The target was small ribosomal subunit protein bS6.

Target sequence: MALYEHVVITRPDISPAQVESFIEEMTTFLKEKGATVGKTEYWGLRSLAYPIKKQRKGHYSLINIDGPADAIHELERRQRIAEDVMRYMTVRVETLSDEPSPVLSRKERRRD

Starting nanobody (both chains numbered sequentially): QGQLVESGGGLVQPGGSLRLSCADAGDNFGISLTAWYRQAPGKERELVARIIGDIDIKYADFVKGRFTISRDNAKSTLYLQMNSLKPEDTAMYYCARLTMGTRLEPTKTYWGQGTRVTVSA

All structures and effects on binding here were computational predictions, not measurements.

## Step 1: position 28

The first replacement was N to W at position 28 in CDR1, where asparagine lay against target Y50. The variant was predicted to bind about as well as the start, which remained the working design. Tryptophan found no stable contact, suggesting that the original one mattered little.

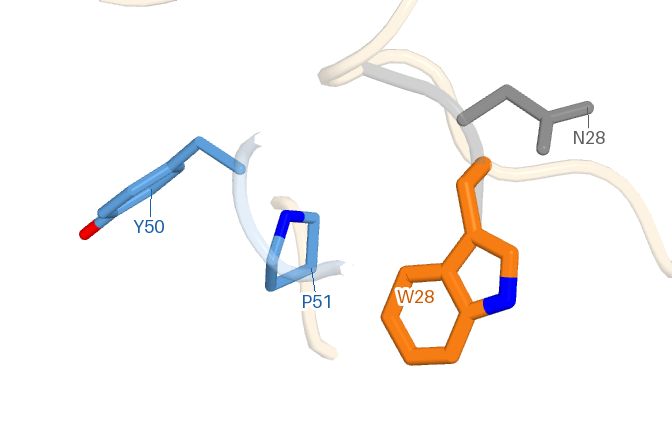
N to W at position 28 near target Y50 and P51, with the old side chain gray, the new one orange and target residues blue. Only one of the repeated predictions is pictured each time, with dashes for its possible hydrogen bonds; the discussion ignores those that don't recur across predictions.

## Step 2: position 31

I to L at position 31 changed another CDR1 residue resting on target Y50. Predicted affinity stayed level, and isoleucine was retained. Leucine also reached Y50, probably serving as a similar hydrophobic partner, although binder D61 let go of target T95.

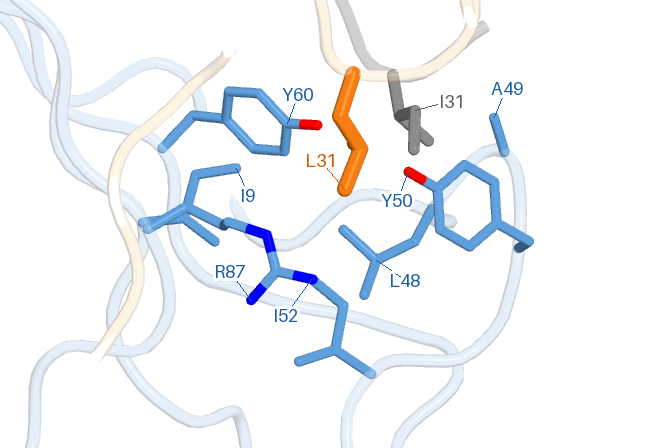
I to L at position 31 beside target L48, A49 and Y50.

## Step 3: positions 55 and 101

I to Y at position 55 came with G to E at position 101. In CDR2, I55 had nestled among target W43, R46, Y60 and V103, while G101 in CDR3 shared a backbone hydrogen bond with target Y88. Modelled engagement fell sharply. No reliable pose emerged, so the contacts could not explain the drop or implicate either replacement.

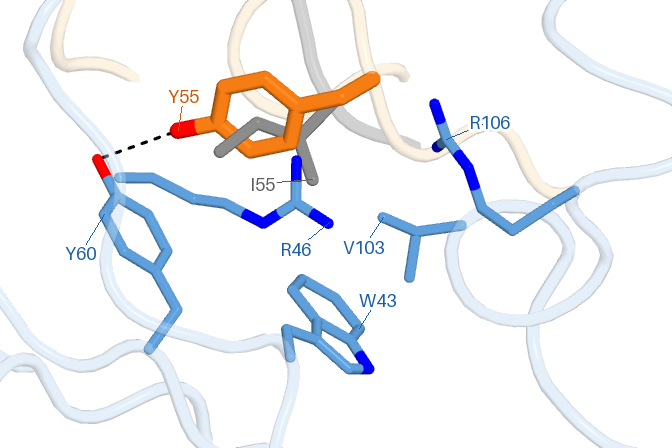
I to Y at position 55 with target W43, R46, Y60 and V103.

## Step 4: positions 33 and 101

L to M at position 33, a CDR1 contact with target M89, was paired with G to Y at position 101, the backbone partner of target Y88. The predicted hold was looser than the working design's. Methionine added target V91, and tyrosine kept the backbone bond while leaning on target R80 and Y88. However, binder R103 and L104 lost their hydrogen bonds to R80. Tyrosine may have crowded the loop, but its effect was not isolated.

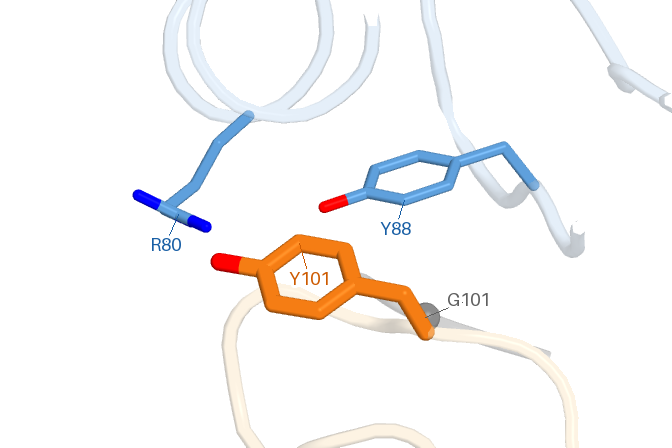
G to Y at position 101 beside target R80 and Y88.

## Step 5: position 103

R to G at position 103 removed the side chain from a CDR3 residue whose backbone bonded to target R80. This lowered the computed affinity. Glycine only grazed R80, and binder L104 lost its bond there too, perhaps because a more flexible loop positioned its backbone less well.

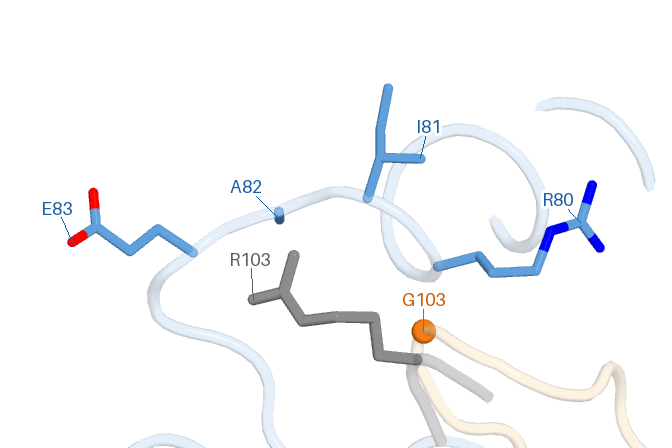
R to G at position 103 near target R80 and I81.

## Step 6: position 30

G to N at position 30 added a side chain where CDR1 brushed target A49. The binder was predicted to be neither more nor less potent, so glycine stayed. Asparagine's contact was just as marginal, apparently adding nothing useful.

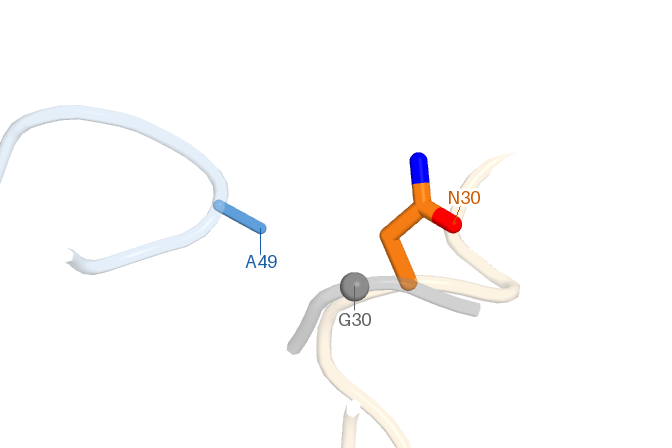
G to N at position 30 beside target A49.

## Step 7: position 98

L to Y at position 98 enlarged a CDR3 residue that skimmed target M89, T90 and V91. The variant behaved as a weaker binder in the prediction. Tyrosine pressed against M89 and V91, but binder I52 lost target M89 and binder M100 lost target V7. The ring probably gained its contacts at its neighbours' expense.

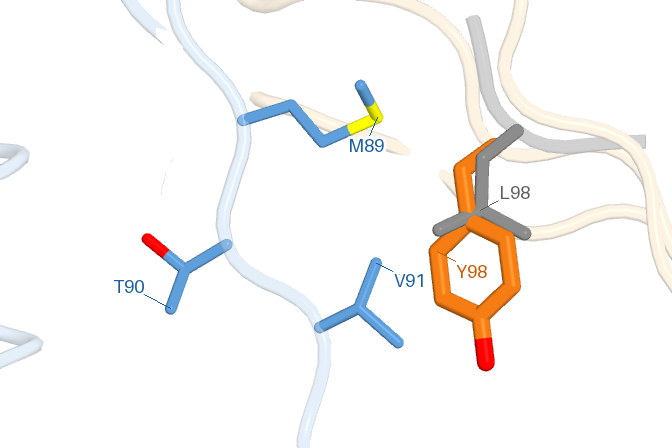
L to Y at position 98 with target M89, T90 and V91.

## Step 8: positions 27 and 98

D to W at position 27, where CDR1 met target P51, accompanied L to I at position 98, still only loosely touching the target. The result was a predicted affinity gain, and both entered the working design. Tryptophan had no lasting contact, while isoleucine settled against target M89. That packing may have helped, though neither replacement was tested alone.

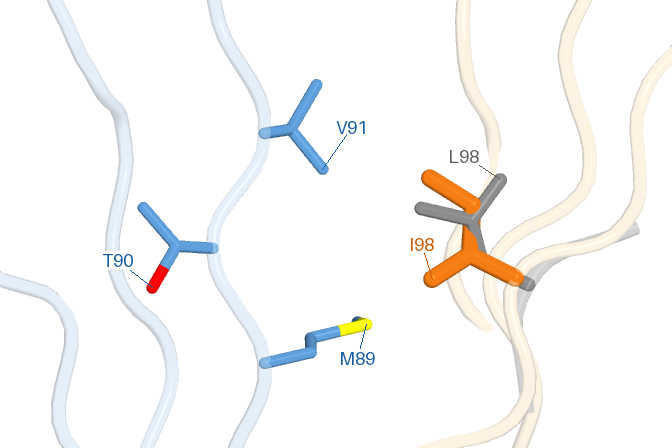
L to I at position 98 with target M89, T90 and V91.

## Step 9: position 56

Next came D to S at position 56 in CDR2. Aspartate had touched target W43 and V103 and hydrogen-bonded to the V103 backbone. Modelled engagement waned. Serine kept only W43, likely being too short to reach the backbone as the carboxylate had.

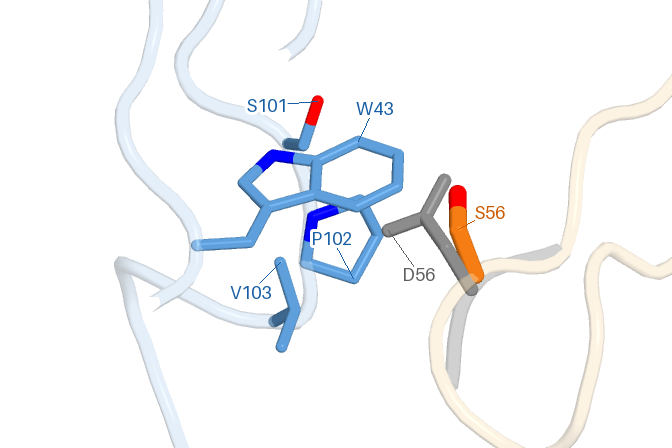
D to S at position 56 near target W43 and V103.

## Step 10: position 29

F to S at position 29 removed a CDR1 ring that scarcely reached target Y50. The predicted hold became firmer, and serine was carried forward. S29 formed a backbone-to-backbone hydrogen bond with Y50, while binder D54 and R103 gained bonds to target Y50 and I81, respectively. Losing the ring may have let the loop approach more closely.

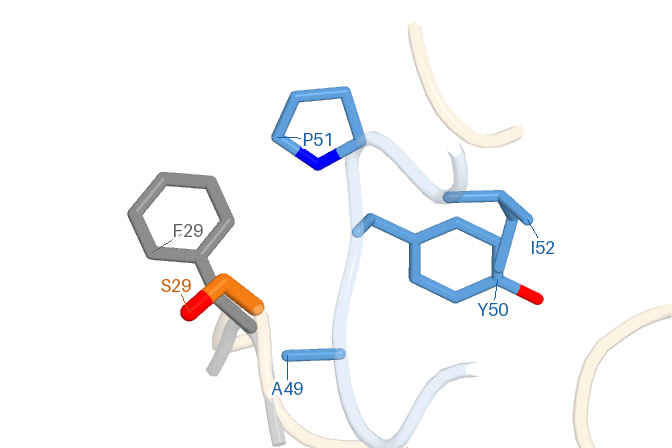
F to S at position 29 beside target A49, Y50 and P51.

## Step 11: positions 33 and 55

L to W at position 33 was combined with I to M at position 55. Leucine by now touched target M89 and V91, and isoleucine occupied the patch around target W43. The pair lowered the expected affinity. Both new residues kept those partners, and methionine added a backbone bond to target V103, but binder S29 lost its bond to target Y50. The altered shapes may have shifted the loops, with neither replacement separately to blame.

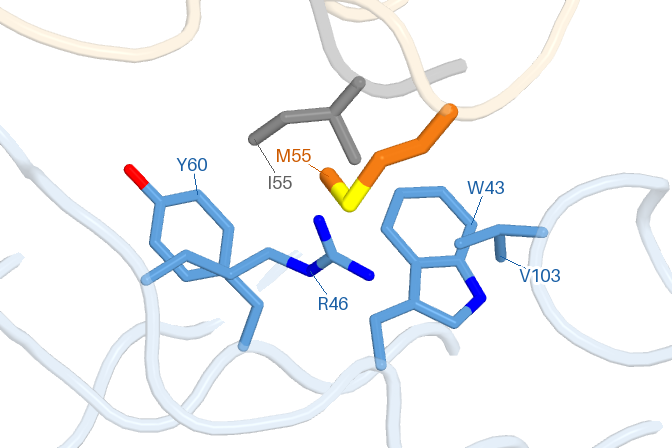
I to M at position 55 among target W43, R46, Y60 and V103.

## Step 12: position 55

I to Q at position 55 changed only the residue packed among target W43, R46, Y60 and V103. It rendered the binder far less potent in the model. Glutamine left that patch and merely brushed target P102 and R106, while binder I31 and D54 lost contacts with target Y50. A polar amide was probably a poor match for this largely hydrophobic surface.

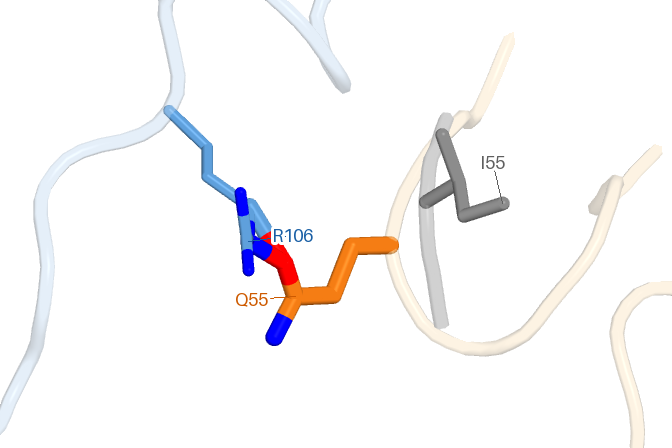
I to Q at position 55 near target R106, with the old binder laid onto the new pose.

## Step 13: position 31

I to Q at position 31 replaced a residue that now lay against target L48, A49 and Y50 and shared a backbone bond with L48. The variant behaved as a compromised binder in the prediction. Glutamine met target R87 instead, and binder S29 and D54 lost their bonds to Y50. Hydrophobic packing here seemed to anchor the surrounding hydrogen bonds.

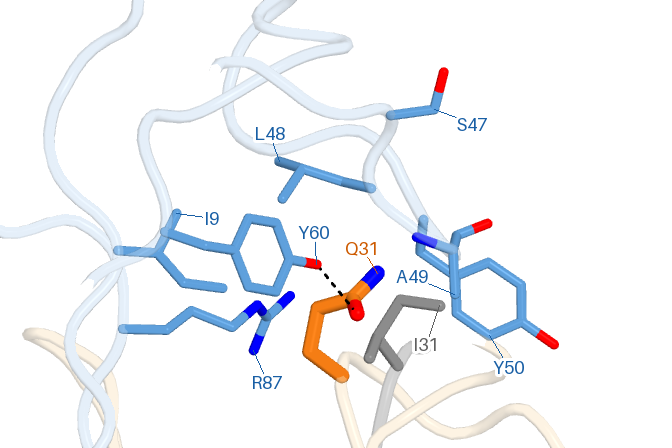
I to Q at position 31 with target L48, A49, Y50 and R87.

## Step 14: position 29

S to R at position 29 lengthened the residue bonded to the backbone of target Y50. Computed affinity was about equal, and serine stayed. Arginine preserved the bond and added packing on Y50, suggesting that the backbone interaction mattered more than small size.

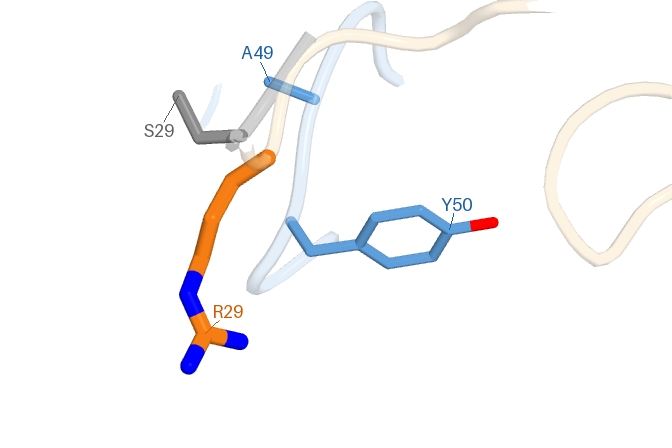
S to R at position 29 beside target A49 and Y50.

## Step 15: positions 31 and 56

I to Q at position 31 returned alongside D to L at position 56. Isoleucine had contacted target L48 through Y50, and aspartate target W43 and V103. Predicted engagement dropped steeply. Glutamine touched target L48 and R87 without the backbone bond, and leucine kept only W43. The loss exceeded that from glutamine alone, plausibly because leucine's side chain could not hydrogen-bond to V103.

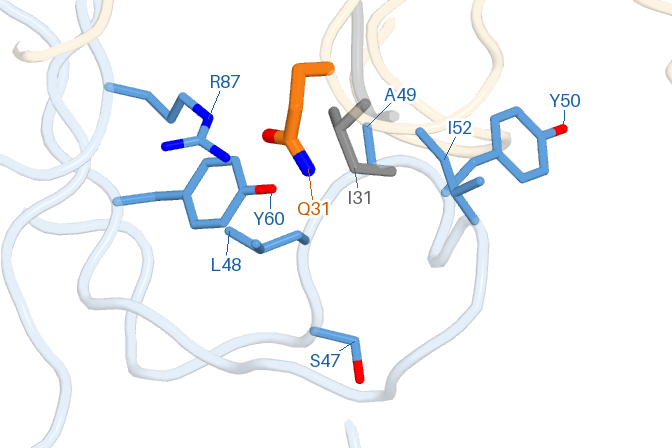
I to Q at position 31 near target L48, Y50 and R87.

## Step 16: position 100

M to F at position 100 altered the CDR3 residue lying across target V7, I9, R87, Y88 and M89. The modelled hold was firmer, and phenylalanine joined the working design. It touched the same residues, while binder I98 took over from binder I52 against target M89. A rigid ring probably filled this strand surface better than flexible methionine.

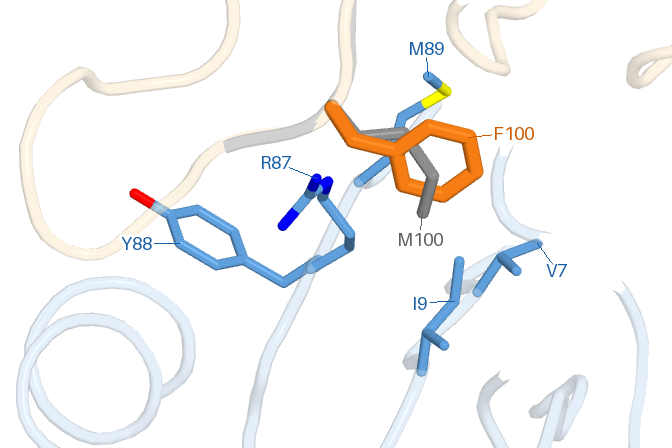
M to F at position 100 against target V7, I9, R87, Y88 and M89.

## Step 17: position 103

R to K at position 103 exchanged a residue that bonded through its backbone to target R80 and rested on target I81. Predicted affinity held steady, so arginine remained. Lysine kept the R80 bond and traded the I81 contact for a bond to the target A82 backbone. Either long, basic side chain apparently supported the loop.

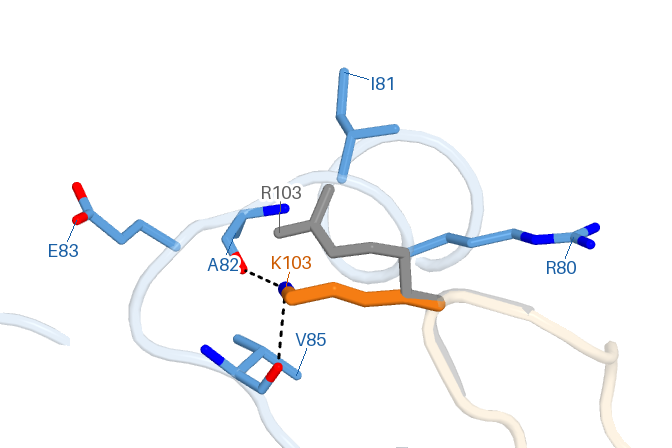
R to K at position 103 near target R80, I81 and A82.

## What the predictions favored

The best design came from step 16 and was predicted to bind far better than the start. It carried D to W at position 27, F to S at position 29, L to I at position 98 and M to F at position 100.

Final sequence: QGQLVESGGGLVQPGGSLRLSCADAGWNSGISLTAWYRQAPGKERELVARIIGDIDIKYADFVKGRFTISRDNAKSTLYLQMNSLKPEDTAMYYCARITFGTRLEPTKTYWGQGTRVTVSA

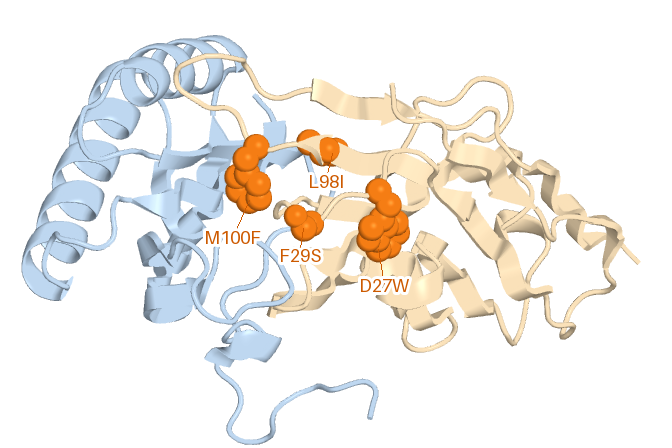
The final complex, with the target pale blue, the binder pale orange and side chains that differ from the start as orange spheres.

The predictions favored well-fitted hydrophobic anchors on the binder: F100 on the target's strands, I55 in the patch around target W43, and an aliphatic residue at position 31 beside target L48 and Y50. Hydrogen bonds surrounded them, from binder D56 to target V103 and from the binder backbone at positions 29, 101, 103 and 104 to target Y50, Y88 and R80. Serine or arginine suited position 29, and arginine or lysine suited 103. Salt bridges from binder R50 and K58 to target E5, and from binder E44 to target R92, persisted but were never varied.

The predictions disfavored glutamine at binder positions 31 and 55, losing aspartate at 56, tyrosine at 98 and glycine at 103. Larger residues at 33 and 101 were also suspect, though tried only in pairs. Extra local contact tended not to help when it cost neighbouring residues their hydrogen bonds.